Designing a nanobody against a CPCC family cysteine-rich protein

The target is a CPCC family cysteine-rich protein from Serratia entomophila. Its binding site is built mostly from helices, with some loop residues, and mixes hydrophobic side chains with polar and charged ones.

Target sequence: MKIEFTYSEVVDFLSSYNMFSLKPNERTRVLFENGVIDSDDVALAKKQEFNLEIKDAYIISPLIINKYLEHEVEVITGNSIEIIDHKDEDIHGLACNACNYVVFESKEDAFFEVCPVCGWQNDGSDPNDHSSANKTVMHEYIKSMEFKKLISEGEGMYKRVNVPLIP

Starting nanobody (VHH): QVQLVESGGGLVQAGGSLRLSCAASGIDIKPYSMAWYRQDPGKQRALVARINTYLNTEYDDSVKGRFTISRDNAKNTVHLQMNSLKPEDTAVYYCNAVWPLFGLDYWGQGTQVTVSS

Predicted complex (target, then binder):
């Protein structure tokens, strides 16, 4: 049996779970590095007024698919859930040229950005041309052990545009 | 403070066995993909075995059939059972925890495994 939730409820739960799970020194580090507090002081970082800053430091991408988020909740709670909105067909974005995962919200977001799944910097290079930003050719990168490892780690998190198959 | 503490390394004869343990504190490993890496002097760390939150496992080809990764979420531990050890398995072994959703990535300090011929 799957209990129904909204996308908003699930994102808030996962973000809150992470916030509650951070130990005091990790919470302090995040607030200090983001410039929210001006000293690396746990006594300062413990205050409730910084809870929203912590949640905002760990934004869940709107391009992450429901099936992945549902699994995250099941791992934590032991309950099977269904997200009733934010369906895959409602998710729109641009794919990384190397791995074809839809990880960028727009052309502006994609410009010279590193793919969060496969690590390729999307600089507009032709797959057969040497990319100065990546210091390699895309066709060679996608055959590498590093690429295969990163793809394995990120599988199931984002939509993937269809990769041509020989029918 | 997040800590991954490896134990169970040491010196063993070829053909022997070791069981590596990784005890996590400061995090709950349930939502983390857990892994063992090895490092040879002057080289990058290389994946040995991984177990994700679906309990799917991945192994480097050189250890398939000899090594088994497992996790015990209730005890907050991960293990690597290393059987039929070879001198080539000699390395420092590191525990790794990754939670991709939030970009969290933690490493242990490593444990030395030495396999003598």
């Amino acid at each position: 049996m799957k209990i129904e939730f909204t996308y908003s409820e699930v994102v808030d739960f996962l973000s809150s779970y992470n916030m509650f799970s951070l130990k005091p020194n990790e919470r302090t580090r995040v607030l200090f590095e983001n410039g929210v507090i001006d000293s690396d002081d746990v006594a300062l970082a413990k205050k409730q007024e910084f809870n929203l800053e912590i949640k905002d430091a760990y934004i869940i991408s709107p391009l992450i698919i429901n099936k992945y988020l549902e699994h995250e909740v099941e791992v934590i709670t032991g309950n099977s859930i269904e997200i009733i909105d934010h369906k895959d067909e409602d998710i729109h974005g641009l794919a990384c040229n190397a791995c074809n995962y839809v990880v960028f919200e727009s052309k502006e977001d994609a410009f010279f950005e590193v793919c969060p799944v496969c690590g390729w910097q999307n600089d507009g290079s032709d797959p057969n041309d040497h990319s100065s930003a990546n210091k390699t050719v895309m066709h060679e990168y996608i055959k590498s052990m590093e690429f295969k490892k990163l793809i394995s780690e990120g599988e199931g998190m984002y939509k993937r545009v269809n990769v041509p198959l020989i029918p | 403070q997040v800590q991954l503490v490896e134990s169970g390394g040491g010196l063993v004869q070829a053909g022997g066995s070791l069981r590596l343990s990784c005890a996590a504190s400061g995090i709950d490993i349930k939502p983390y993909s857990m892994a063992w890496y090895r490092q040879d002097p002057g080289k990058q760390r290389a994946l040995v075995a991984r177990i994700n939150t679906y309990l799917n496992t991945e192994y480097d080809d050189s250890v398939k059939g000899r090594f088994t990764i497992s996790r015990d979420n209730a005890k907050n531990t991960v293990h690597l059972q290393m059987n039929s050890l070879k001198p080539e398995d000699t390395a420092v072994y590191y525990c790794n925890a990754v939670w991709p959703l939030f970009g969290l990535d933690y490493w242990g300090q490593g444990t030395q495994v030495t396999v003598s011929s």

Residues are numbered sequentially along each chain, without an antibody numbering scheme. Every structure here is a computational prediction, and every outcome is calculated from its interface rather than measured. Each mutant is made from, and compared with, the best design so far, called the incumbent.

1. What happens with F102R, in the binder's CDR3 loop, where the phenylalanine rests against target L14, S15, N18, Y58 and I60? Prediction: the modelled interface deteriorates. Arginine hydrogen-bonds to target N18 and still meets Y58, but loses the other packing, and binder P100 and L101 shed contacts too. New hydrogen bonds, including ones elsewhere to target K23 and E26, apparently cannot replace an aromatic ring in a largely hydrophobic patch. The starting design stays.

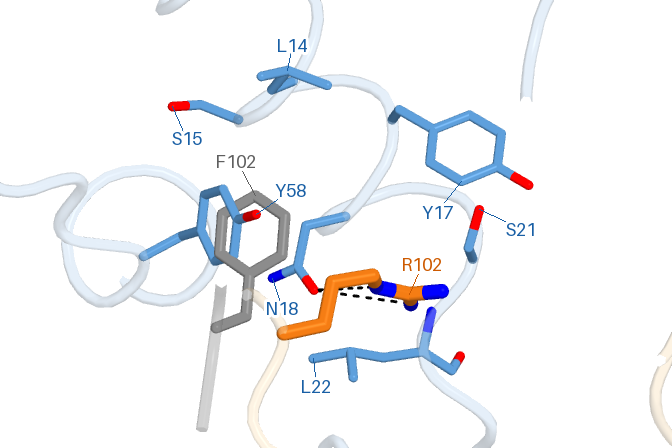
F102R near target L14, S15, N18 and Y58, with the old side chain gray, the new one orange and target residues blue. Only one of the repeated predictions is pictured each time, with dashes for its possible hydrogen bonds; the discussion ignores those that don't recur across predictions.

2. Nearby, binder L104 leans on target Y58. What does L104D do? Prediction: this mutation is expected to diminish binding, and it is dropped. Aspartate only grazes target N18, L22 and Y58. A short, charged side chain is probably a poor substitute for leucine against an aromatic ring.

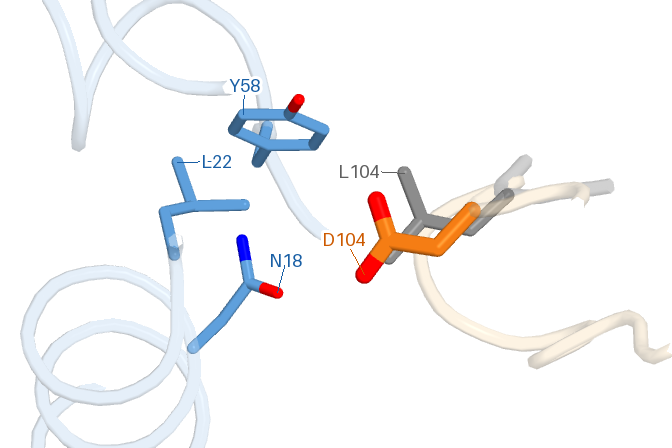
L104D beside target N18, L22 and Y58.

3. In CDR2, binder Y54 lies against target H71. How does Y54K fare? Prediction: modelled binding is weaker, so tyrosine stays. Lysine also lies against H71, so the contacts alone do not explain the result. A flat ring may suit the histidine better than a flexible, charged chain.

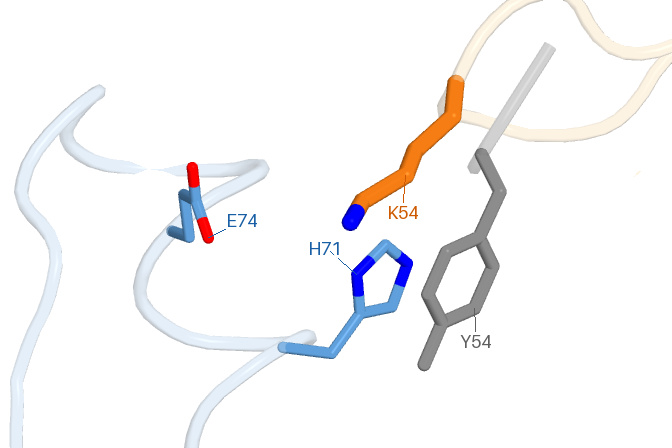
Y54K with target H71 and E74.

4. What if L101Y and F102I are made together? Binder L101 sits among target L14, I60, Y68 and E72, while binder F102 covers the adjoining patch around target N18 and Y58. Prediction: the modelled interface deteriorates sharply, and neither mutation is kept. The mutant cannot be placed reliably on the target, so its contacts are unknown. Reshaping both residues may spoil a close fit, but neither can be blamed alone.

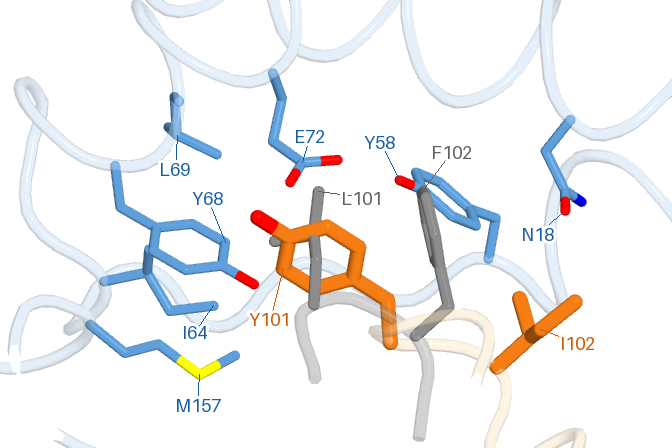
L101Y and F102I with target N18, Y58, I64, Y68 and E72.

5. How about F102P, which puts proline in place of the ring touching target L14, S15, N18, Y58 and I60? Prediction: computed binding is far weaker, and the incumbent stands. No trustworthy arrangement of the complex emerges. Proline removes the aromatic surface and constrains the backbone, and either change could unsettle the loop.

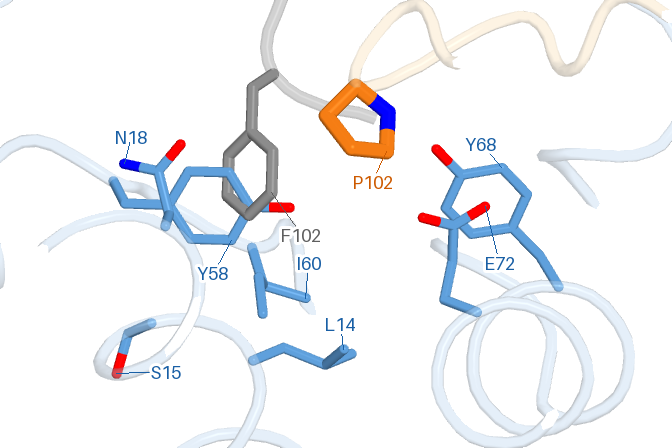
F102P among target L14, S15, N18, Y58 and I60.

6. What follows from L101V alone, at the binder leucine enclosed by target L14, I60, Y68 and E72? Prediction: the mutation is expected to diminish binding greatly, and leucine is retained. Valine touches target I60 and I64 but gives up L14, Y68 and E72, while binder W99 gains contact with target N18. Being hydrophobic seems insufficient here, since the pocket probably needs leucine's reach and shape.

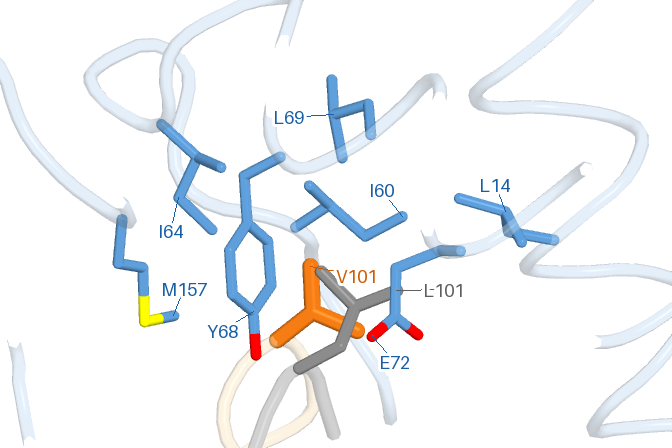
L101V among target L14, I60, I64, Y68 and E72.

7. Binder P100 touches target M157, beside the pocket of target L14, I60, Y68 and E72 that holds binder L101. What comes of P100L with L101Y? Prediction: modelled binding is much weaker, and both are discarded. The model offers no dependable placement. Both mutants containing L101Y behave this way, which suggests that tyrosine is too bulky, although neither isolates it.

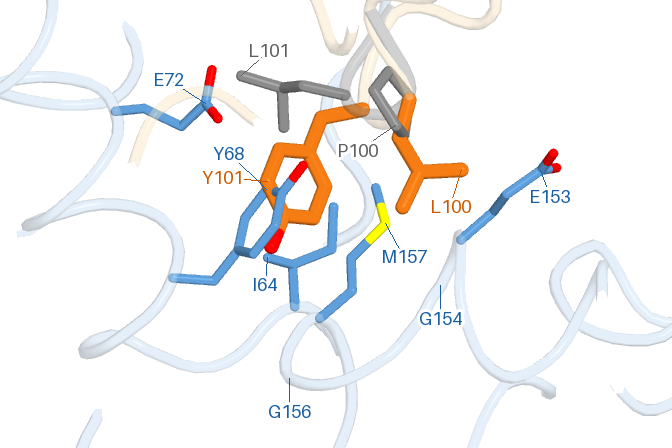
P100L and L101Y laid onto the earlier design's pose, near target Y68, E72, E153 and M157.

8. In CDR1, binder K30 only brushes target V75 and I76. What is the effect of K30V? Prediction: the modelled interface deteriorates, so lysine remains. Valine makes only glancing contact with target V75. Binder Y54 gains a hydrogen bond to target H71 and binder W99 meets target N18, so the contacts give no clear reason for the decline.

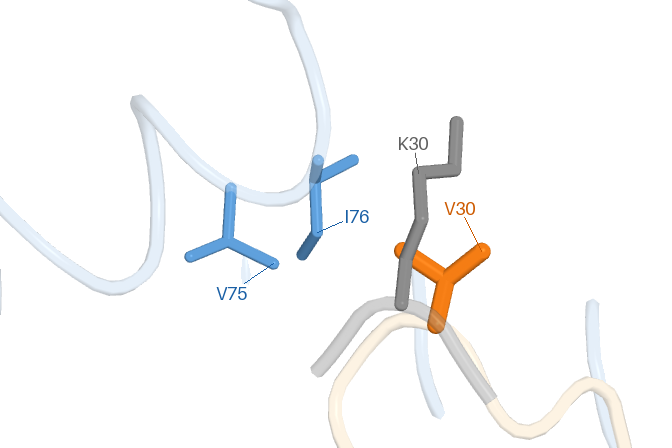
K30V beside target V75 and I76.

9. Binder T53, in CDR2, hydrogen-bonds to target H71. Where does T53H lead? Prediction: computed binding is far weaker, and the mutant is set aside. Histidine settles against target V75, and the hydrogen bond disappears. Threonine's small hydroxyl-bearing side chain likely fits a geometry that the larger ring cannot match.

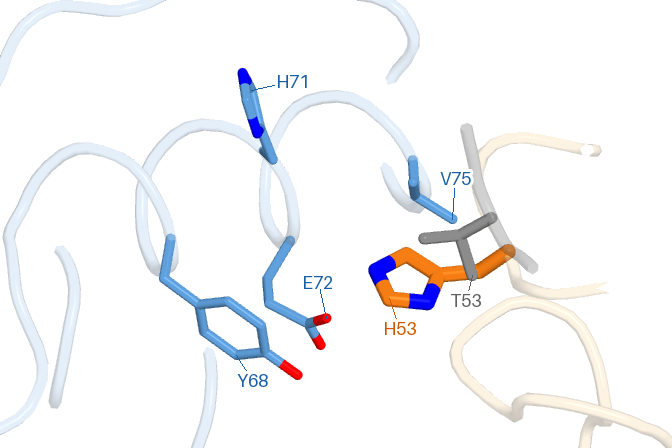
T53H with target Y68, H71, E72 and V75.

10. Also in CDR2, binder E58 hydrogen-bonds to target S152. What does E58Y bring? Prediction: the mutation is expected to boost binding, and this mutant becomes the incumbent. Tyrosine loses the hydrogen bond and only skims target M145, while binder Y106 gains packing and a hydrogen bond with target E26. The benefit may be indirect, or may come from removing a negative charge near target E153 and E155.

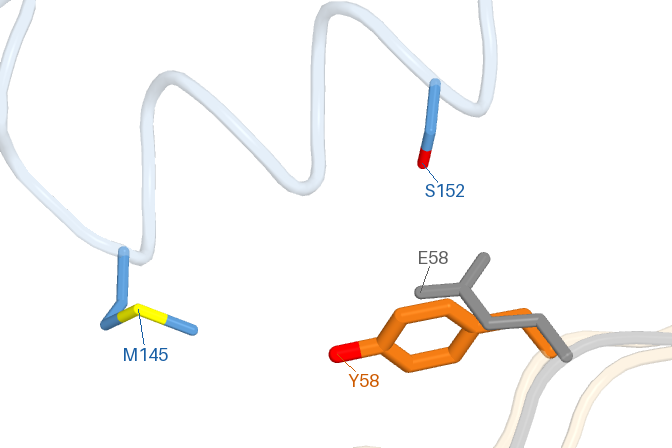
E58Y near target M145 and S152.

11. What about G26Q with L101I? Binder G26, in CDR1, scarcely reaches target K23, and binder L101 occupies the pocket of target L14, I60, Y68 and E72. Prediction: the modelled interface deteriorates markedly, and neither is adopted. Yet glutamine rests on target K23, and isoleucine keeps leucine's partners while adding target I64 and M157. These contacts do not explain the loss. Isoleucine's branching near the backbone, or the loss of glycine's flexibility, might introduce strain.

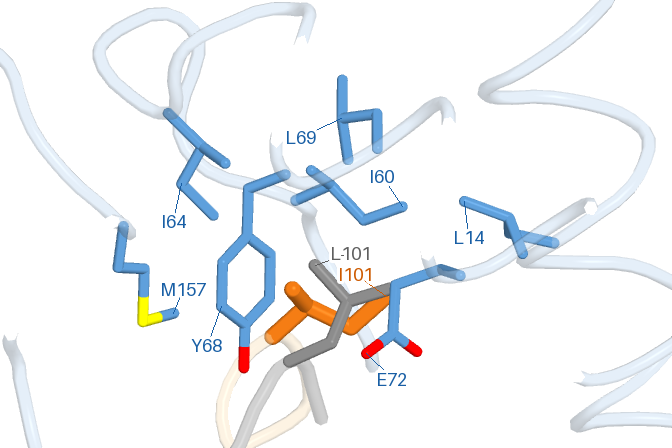
L101I among target L14, I60, I64, Y68, E72 and M157.

12. Binder K30 lies at the edge of target V75 and I76, and binder L104 contacts target Y58. How do K30I and L104V fare together? Prediction: modelled binding is much weaker, leaving the incumbent in place. Isoleucine hardly meets target Y17 and V75, and valine still touches target Y58. Despite gains elsewhere, binder R50 loses packing with target E153, as does binder W99 with target I76. The loops may have shifted, through either mutation or both.

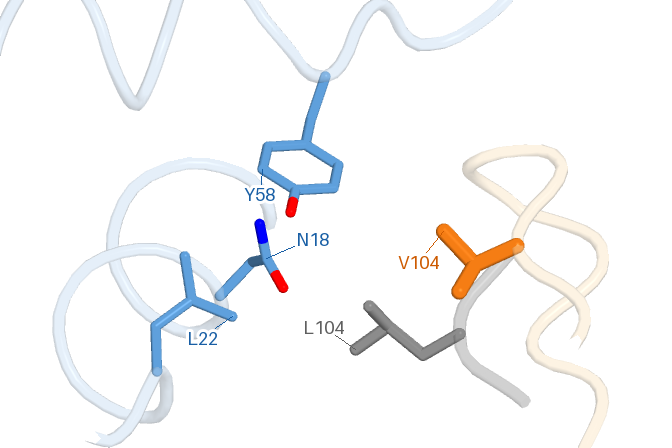
L104V beside target N18, L22 and Y58.

13. Binder D28, in CDR1, makes only faint contact with target Y17. What happens with D28M? Prediction: it is expected to diminish binding severely, so aspartate stays. Methionine finds no stable partner. Binder K30 gains contact with target V75, but binder L101 loses target Y68 and binder Y106 loses its hydrogen bond to target E26. Aspartate may help position the loops while contributing little direct contact.

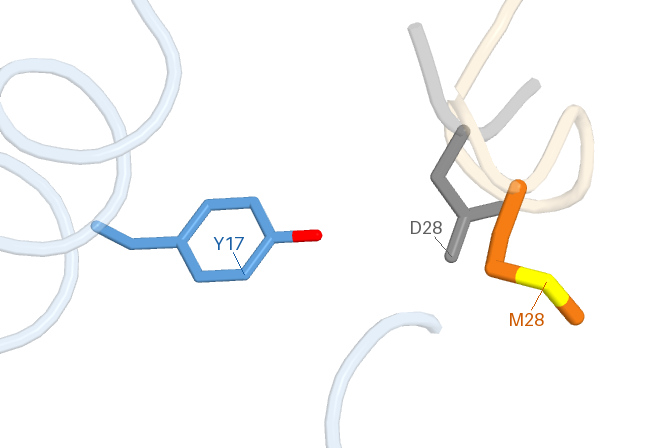
D28M near target Y17.

14. In CDR2, binder R50 lies against target E153 and forms a salt bridge with it. What does R50H do? Prediction: the modelled interface improves, giving a new incumbent. Histidine gives up the salt bridge, but nestles against target S152 and E153 and hydrogen-bonds to S152. Binder Y37 gains a hydrogen bond to target K149, and binder K30 and P31 meet target V75 and I76. The compact ring may let the surfaces sit closer.

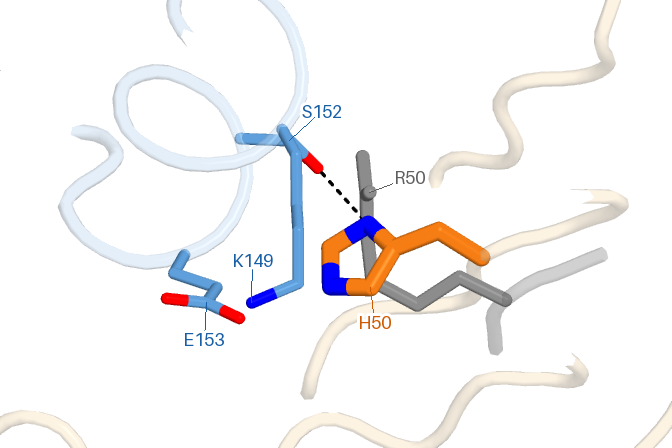
R50H with target K149, S152 and E153.

15. In this incumbent, binder Y58 touches target S152 and binder P100 touches target E153. What follows from Y58L with P100K? Prediction: computed binding is stronger, and both mutations are carried forward. Leucine lies along target M145, K148 and K149. Lysine forms a salt bridge with target E153, hydrogen-bonds to the backbone of target P116 and V117, and contacts V117, G154 and M157. Binder N96 also gains a hydrogen bond to target K149. Both the nonpolar packing and the well-partnered charge plausibly help, but their shares cannot be separated.

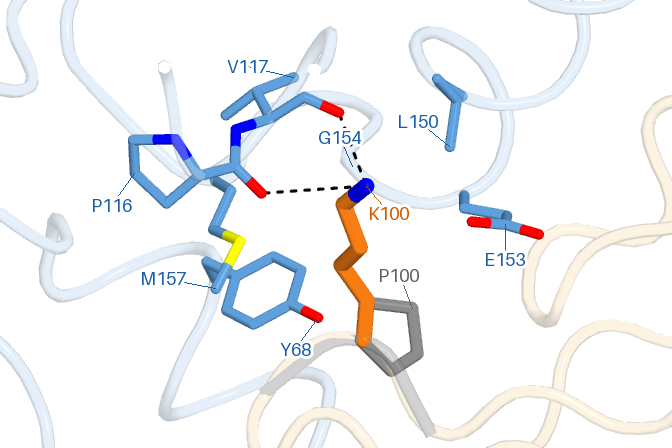
P100K among target P116, V117, E153, G154 and M157.

16. Binder Y106, in CDR3, rests on target E26 and hydrogen-bonds to it. What is the effect of Y106F? Prediction: modelled binding is essentially unchanged, and the incumbent is retained. Phenylalanine keeps the packing without the hydrogen bond, suggesting that the hydroxyl adds little.

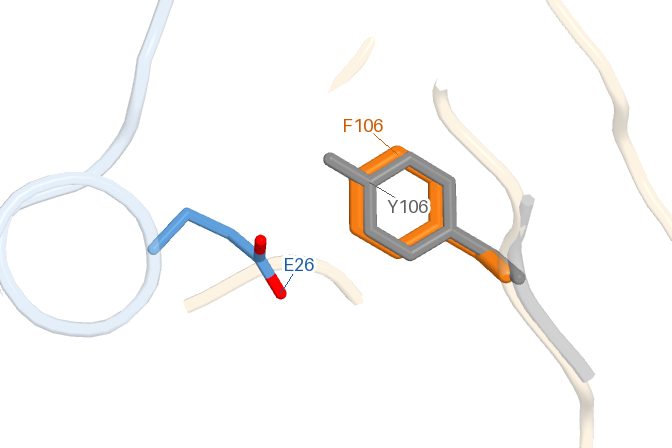
Y106F beside target E26.

17. And Y106V, which replaces that same ring and its bond to target E26 with a small branched side chain? Prediction: the modelled interface holds about level, and tyrosine again stays. Valine has no lasting contact with the target, so the interaction with E26 appears dispensable in this incumbent.

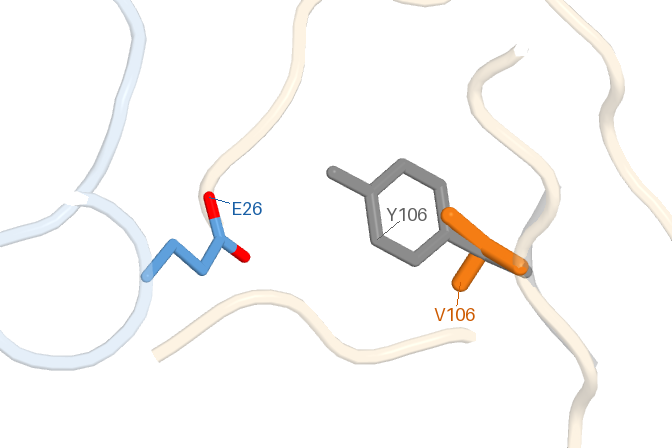
Y106V beside target E26.

18. What comes of H50K with Y59L in CDR2? Binder H50 contacts target K149, S152 and E153, hydrogen-bonding to S152, while binder Y59 just brushes target M145. Prediction: computed binding is far weaker, and both are rejected. Lysine keeps the contacts with S152 and E153 but loses K149, and leucine remains marginal at M145. Binder K30 and P31 lose their packing, and binder N52 loses its bond to the target S152 backbone. A long side chain at binder position 50 may hold the surfaces apart, as arginine might have, though Y59L could also be responsible.

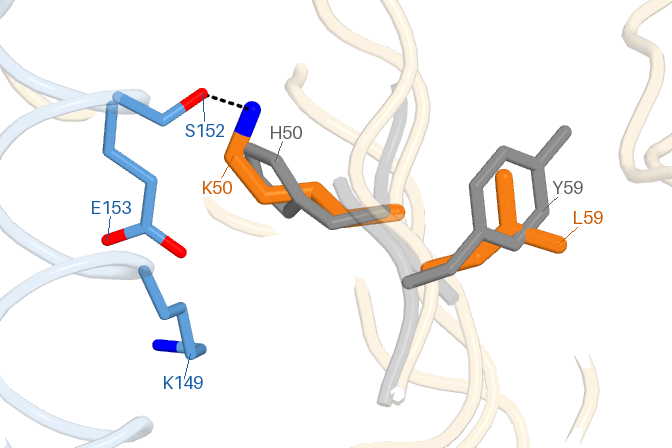
H50K and Y59L with target K149, S152 and E153.

The best design overall is mutant 15. It carries R50H, E58L (by way of tyrosine) and P100K, and its predicted binding is far stronger than that of the starting design, with a confidently modelled interface.

Final nanobody: QVQLVESGGGLVQAGGSLRLSCAASGIDIKPYSMAWYRQDPGKQRALVAHINTYLNTLYDDSVKGRFTISRDNAKNTVHLQMNSLKPEDTAVYYCNAVWKLFGLDYWGQGTQVTVSS

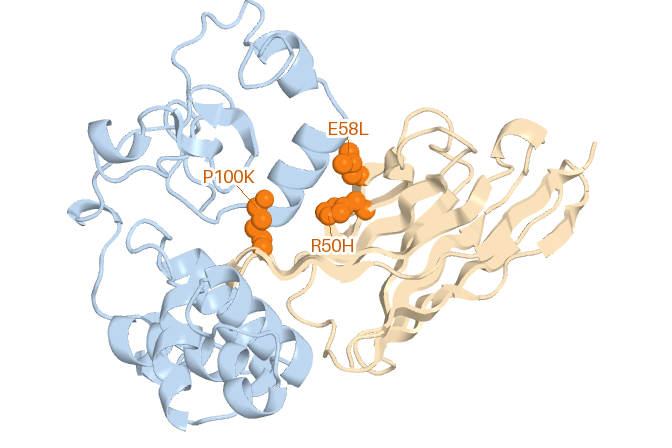
The whole final complex, with the target pale blue, the binder pale orange and side chains that differ from the start as orange spheres.

So what does this target want from a binder? The predictions favor a precisely shaped hydrophobic stretch in CDR3. Binder L101 fills the pocket of target L14, I60, Y68 and E72, the ring of binder F102 covers the adjoining patch, and binder L104 lies against target L22 and Y58. Binder W99, never mutated here, adds packing with target Y17 and I76 and a hydrogen bond to E72.

Around the target helix running from M145 to G154, the predictions favor a compact hydrogen-bonding histidine at binder position 50. They also favor leucine at 58 together with lysine at 100, whose charge meets target E153 and the backbone of P116 and V117. Facing target H71, they prefer a small polar threonine at binder position 53 and an aromatic residue at 54. Binder position 106 tolerates both phenylalanine and valine.

The predictions argue against putting charge in place of binder Y54, F102 or L104, against reshaping L101, and against proline at 102 or extra bulk at 53. They also discourage hydrophobic replacements for binder D28 and K30, which seem to matter even when they hardly touch the target.